Editing a minibinder against a cation efflux protein domain

The target is a cation efflux protein cytoplasmic domain-containing protein from malvids.

Target sequence: MMDLQESLKESVAHNSNIYVEESDIEAIVHNIFSSKFPQKMVVERITPHLLQGKILLEIEVSMPPDTLIRDAMKVAEAAEKEILKAASNIFQVSLHLRLGRPLP

Starting binder sequence: MSLEEIEKEALEAIEEVVEIFKERPKKSNFIWRFEYEIKGLEIEFYIDGNKKSIKVNFKGPAEYSEALEKLKKEFEKLLKQ

Backbone model:
């Protein structure tokens, strides 16, 4: 049980005040999207991967069909900033955005 | 929508994404995958913030195959401008 705790400690070196357990990351990301970006994004899936004490995060979201591409990218940049601020042990975020008109 | 109208709208989306990609000023550890869909034509843009690179993938029914080849050529032209 010490090995997991030791690995997590090593990943905190950049910002020691905002370490997040892998089991908690999904709830934190959901809260960011629901509180900061209501009705701009719908979170479809969040998949964290633990790699040597750091989290590689995959997020799938959809946006309203009439969202302009330029606006979608600005929201994605703002979401990136909020996610990286929320946890110091996130190494990389892969954000998958779906835009355009739904199929009938 | 006609196939010609779908192709035009898809090209406009490609132009806008490429323009925004070229405006990004810095590297990041963020990977963006934009999926754009119109009437079964799917375009996926893959933007790697660390490499500062963009790739595109096209999918669609066989009736779009000629339009997809044209769109791919146009994408490559826009990147080189």
């Amino acid at each position: 049980m010490m090995d997991l705790q030791e690995s997590l400690k090593e990943s905190v070196a950049h910002n020691s005040n905002i370490y997040v357990e892998e089991s908690d990351i999904e709830a934190i990301v959901h809260n960011i999207f629901s509180s900061k970006f209501p009705q701009k994004m719908v979170v479809e899936r969040i998949t964290p991967h633990l790699l040597q004490g750091k989290i590689l995060l995959e997020i799938e979201v959809s946006m309203p069909p009439d969202t302009l591409i330029r606006d979608a990218m600005k929201v994605a940049e703002a979401a990136e900033k909020e996610i990286l601020k929320a946890a110091s042990n996130i190494f990389q975020v892969s954000l998958h955005l779906r835009l355009g008109r739904p199929l009938p | 929508m006609s196939l010609e109208e779908i192709e035009k709208e898809a090209l406009e989306a490609i132009e806008e994404v490429v323009e925004i990609f070229k405006e990004r000023p810095k590297k990041s550890n963020f990977i963006w995958r934009f999926e754009y869909e119109i009437k079964g034509l799917e375009i996926e843009f893959y933007i790697d913030g660390n490499k500062k690179s963009i790739k595109v993938n096209f999918k669609g029914p066989a009736e779009y195959s000629e339009a997809l080849e044209k769109l791919k050529k146009e994408f490559e032209k826009l990147l080189k401008q």

All the structures and binding effects described here are computed, and none has been measured.

The first step combines W32K and E35R in the binder's first strand, and the predicted effect is about neutral. Trp32 lies against the target's Met73, Ala76 and Glu77, whereas lysine keeps only Glu77 and adds a salt bridge to Glu80. Arg35 preserves the backbone hydrogen bonds to the target's Leu97 and Leu99 and pairs with its Glu60, but gives up His96 and brings positive charge near Arg98. Gains and losses may cancel. The starting design remains the template, the best design so far and the basis for the next edit.

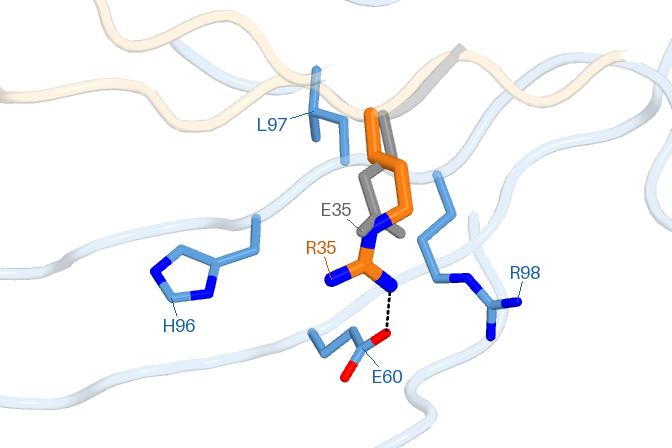
E35R, with the old side chain in gray, the new one in orange and the target's Glu60, His96, Leu97 and Arg98 in blue. Only one of the repeated predictions is pictured each time, with dashes for its possible hydrogen bonds; the text counts only contacts that most of the models share.

Next comes P25G, which underperforms in silico and is dropped. Neither residue makes a lasting target contact from this binder loop. Glycine is much more flexible than proline, so it may loosen the approach to the first strand, where the binder's Phe30 loses touch with the target's Val93.

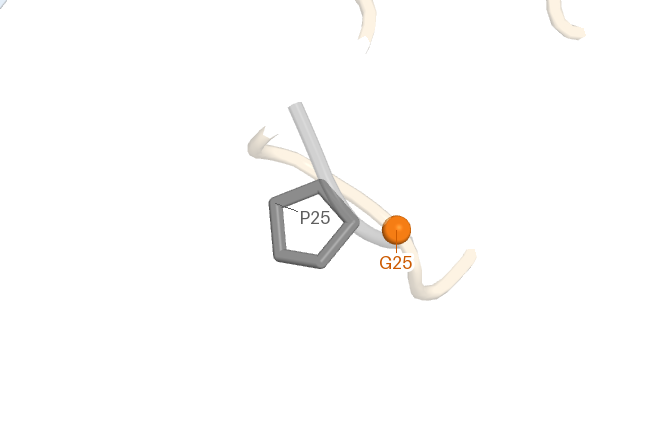
P25G, with no target residue near enough to draw.

The third step pairs I20Y in the first helix with S28H in the loop after it. The predicted effect is negative. Ile20 nestles among the target's Ile69, Arg70 and Met73; tyrosine retains only Met73, though it gains a hydrogen bond to Glu77. Neither residue at binder position 28 has a steady contact here. Poorer nonpolar fit is a plausible cause, but the edits are not tested separately, and both are discarded.

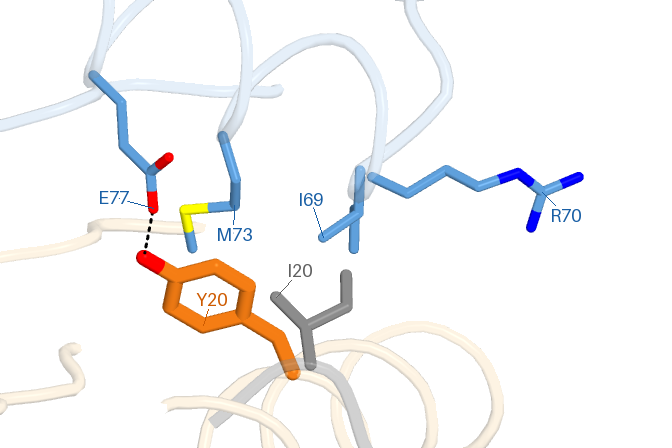
I20Y with the target's Ile69, Arg70, Met73 and Glu77.

F34I, in the first strand, outperforms the template in silico. Phenylalanine contacts the target's Leu97, while isoleucine reaches both Leu97 and Met73. A compact, branched side chain well suited to strands probably fits this nonpolar patch better than a flat ring. F34I joins the template.

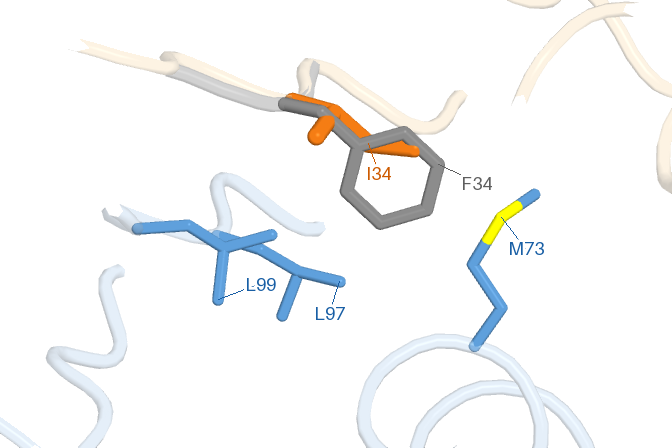
F34I with the target's Met73, Leu97 and Leu99.

With M1E, at the binder's amino terminus, the prediction hardly moves. Neither methionine nor glutamate engages the target steadily, and the edit is not kept.

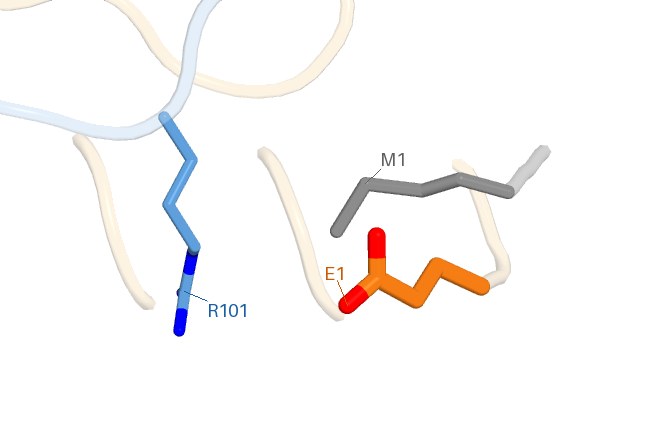
M1E with the target's Arg101.

For E35D the predicted effect is negative, so the binder keeps Glu35. Aspartate maintains the backbone pairing and the hydrogen bond to the target's His96, but loses glutamate's packing and salt bridge with Arg98. The charge is unchanged and the side chain is one carbon shorter, which suggests that reach matters here.

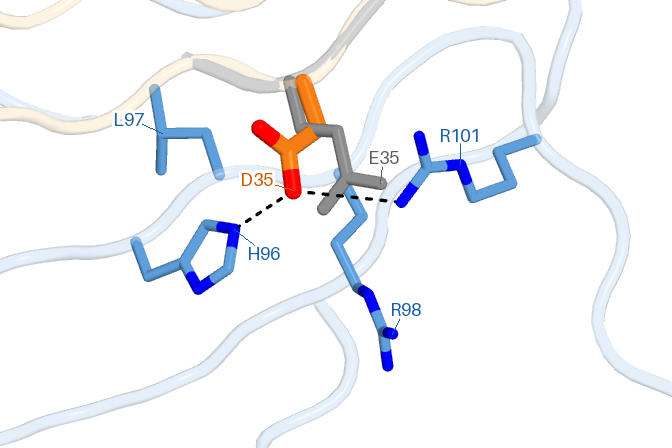
E35D with the target's His96, Leu97, Arg98 and Arg101.

E37N, at the end of the first strand, has a positive predicted effect and is carried forward. In the template, Glu37 makes a backbone hydrogen bond to the target's Leu99. Asn37 keeps it, adds another to Arg101 and rests against Pro102. The binder's Lys39 also bonds to the Arg101 backbone, and its Ser28 gains a hydrogen bond to the target's Glu80. An uncharged residue here seems to let the pairing extend along the target's terminal loop.

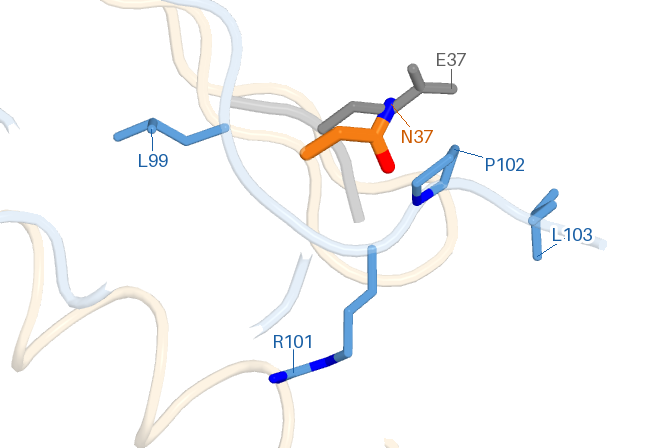
E37N with the target's Leu99, Arg101, Pro102 and Leu103.

Together, A13R in the first helix and R33N in the first strand underperform in silico, and neither is retained. Their own contacts do not explain this: binder position 13 still touches the target's Ile69, and position 33 still meets His96 and bonds to the backbone of Leu95 and Leu97. Farther along, however, the binder's Glu35 loses its hydrogen bond to His96, and its Asn37 lets go of Arg101 and Pro102. Either edit could be responsible.

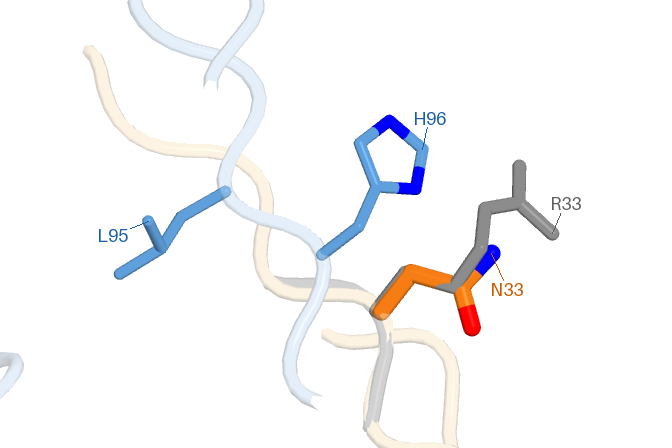
R33N with the target's Leu95 and His96.

The next step is I47T, in the binder's second strand, and the predicted effect is strongly negative. Ile47 only grazes the target's Met73, and threonine has no steady contact. Elsewhere, the binder's Ser28, Phe30 and Asn37 lose the target's Glu80, Ile83 and Pro102, respectively. Such scattered losses suggest that Ile47 supports the binder's core, where a smaller, polar residue would be costly. Isoleucine stays.

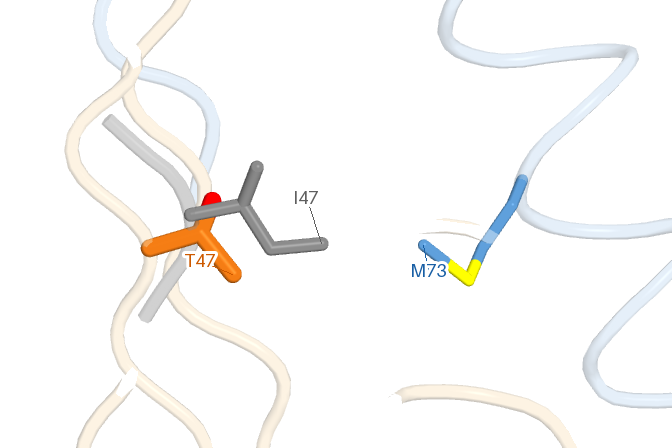
I47T with the target's Met73.

R24K, in the loop after the first helix, underperforms the template in silico and is set aside. Arg24 forms salt bridges with the target's Glu77 and Glu80, while lysine holds only Glu77. Arginine's broad guanidinium group can probably span neighboring acids in a way that lysine's single amino group cannot.

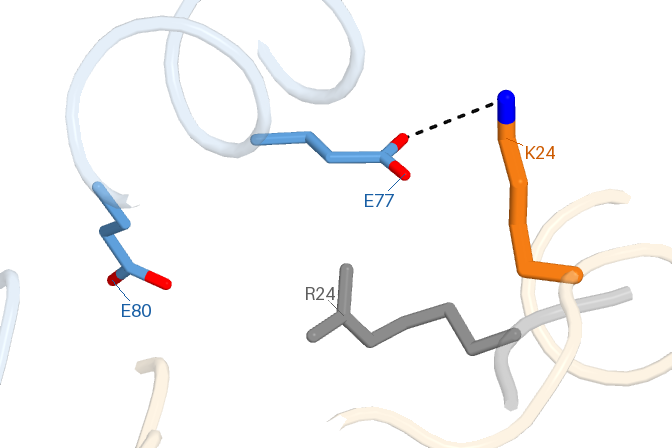
R24K with the target's Glu77 and Glu80.

The predicted effect of A13G is negative, leaving Ala13 in place. Alanine's methyl group sits against the target's Ile69, which glycine scarcely reaches. Glycine also tends to destabilize helices, so both packing and the shape of the binder's first helix may suffer.

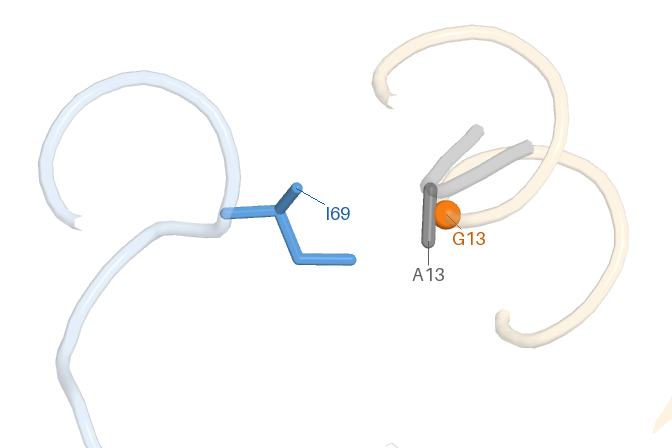
A13G with the target's Ile69.

E35Q performs about the same as the template in silico and is not adopted. Like glutamate, glutamine hydrogen bonds to the target's His96, lies along Arg98 and preserves the backbone pairing. Given the result with aspartate, and the tolerance of arginine alongside W32K, length appears to matter more than negative charge at this position.

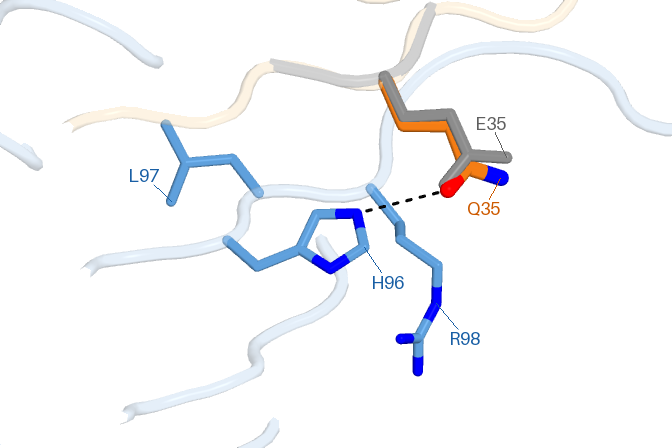
E35Q with the target's His96, Leu97 and Arg98.

Combining E16D in the first helix with K39M in the loop after the first strand gives a positive predicted effect. Glu16 touches the target's Ile69 and hydrogen bonds to the Arg70 backbone; Asp16 instead lies against Arg70 and forms a salt bridge with it. Met39 keeps lysine's backbone bond to the target's Arg101 and adds contacts with Leu103 and Pro104, nonpolar partners that suit methionine. The binder's Phe45 also comes to touch the target's Ile69. The credit cannot be divided between the edits, and both enter the template.

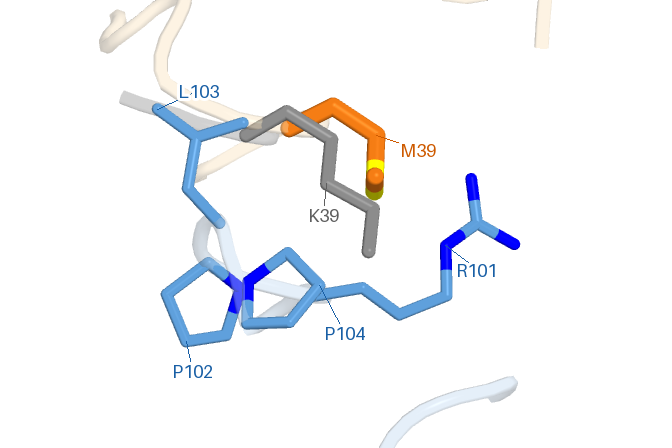
K39M with the target's Arg101, Pro102, Leu103 and Pro104.

N37Y leaves the prediction essentially level, so Asn37 stays. Tyrosine makes the same backbone bonds to the target's Leu99 and Arg101 and the same contact with Pro102. That such different uncharged residues fare alike suggests that backbone pairing counts for more here than side-chain size.

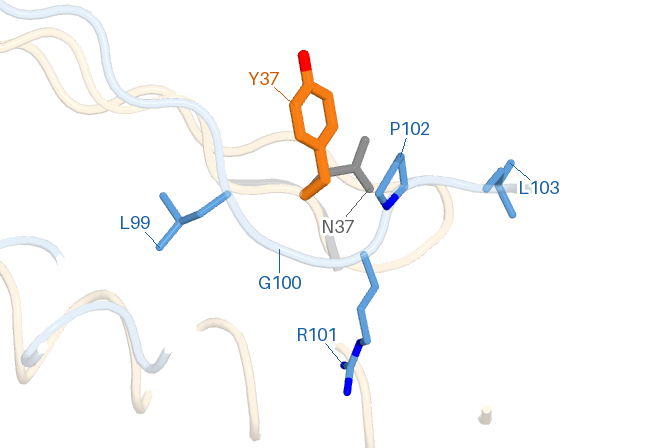
N37Y with the target's Leu99, Gly100, Arg101, Pro102 and Leu103.

F45M, in the second strand, underperforms in silico and is dropped. Phe45 presses against the target's Ile69, whereas methionine only brushes it. The binder's Ile34 also loses Ile69, and its Met39 loses Pro104. The rigid ring probably fills this space and braces its neighbors better than a flexible chain.

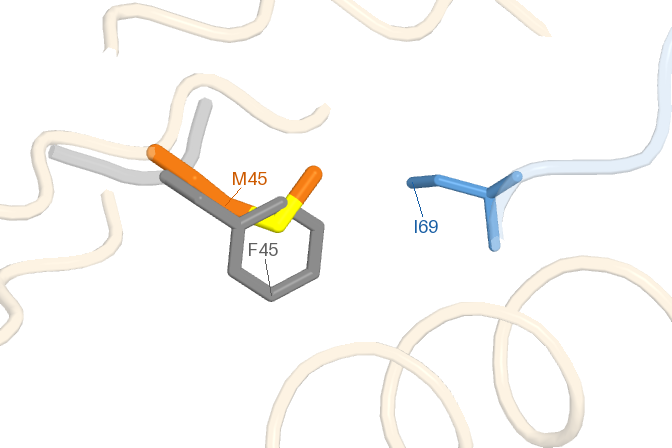
F45M with the target's Ile69.

E66D, in the binder's second helix, makes no appreciable predicted difference. Neither acid has a lasting contact with the target, and the template is unchanged.

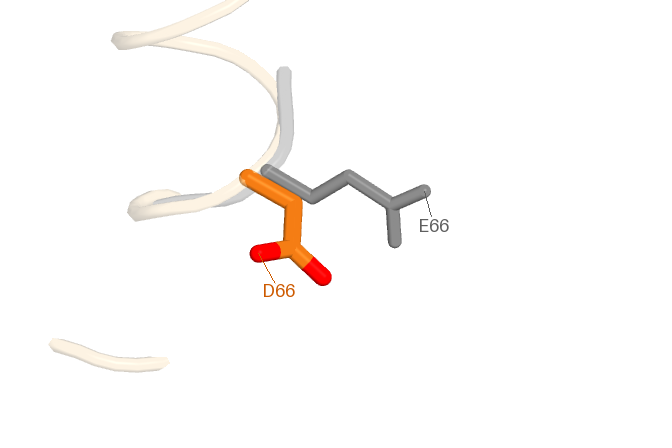
E66D, with no target residue within drawing range.

The best design overall carries E16D, F34I, E37N and K39M. It outperforms the starting design in silico by a large margin, and its interface is predicted with confidence.

Final binder sequence: MSLEEIEKEALEAIEDVVEIFKERPKKSNFIWRIEYNIMGLEIEFYIDGNKKSIKVNFKGPAEYSEALEKLKKEFEKLLKQ

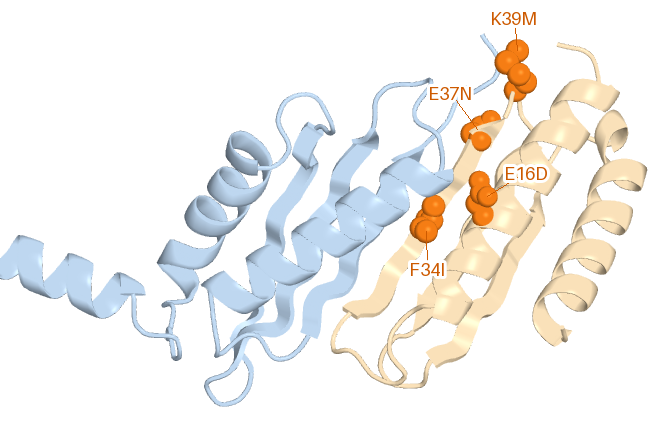
The final complex, with the target in pale blue, the binder in pale orange and the side chains that differ from the start as orange spheres.

For this target, the predictions favor a binder strand that pairs with the backbone of Val93, Leu95, Leu97 and Leu99 and continues to Arg101. Along it, they favor a side chain as long as glutamate or glutamine at binder position 35, facing the target's His96 and Arg98, and an uncharged residue at 37, beside Pro102.

They also favor nonpolar cover for the target's Ile69, Met73 and Leu97, supplied by the binder's Ala13, Val17, Ile20, Trp32, Ile34 and Phe45, with Ile47 behind them. At the edges, the binder's Arg24 suits the target's Glu77 and Glu80. The binder's Asp16 and Met39, supported only as a pair, offer an acid to Arg70 and a nonpolar chain to Leu103 and Pro104.

The predictions weigh against glycine at binder position 13 or 25, lysine at 24, a shortened side chain at 35, methionine at 45 and, most strongly, threonine at 47. A residue that hardly touches the target may still hold the binding surface in shape.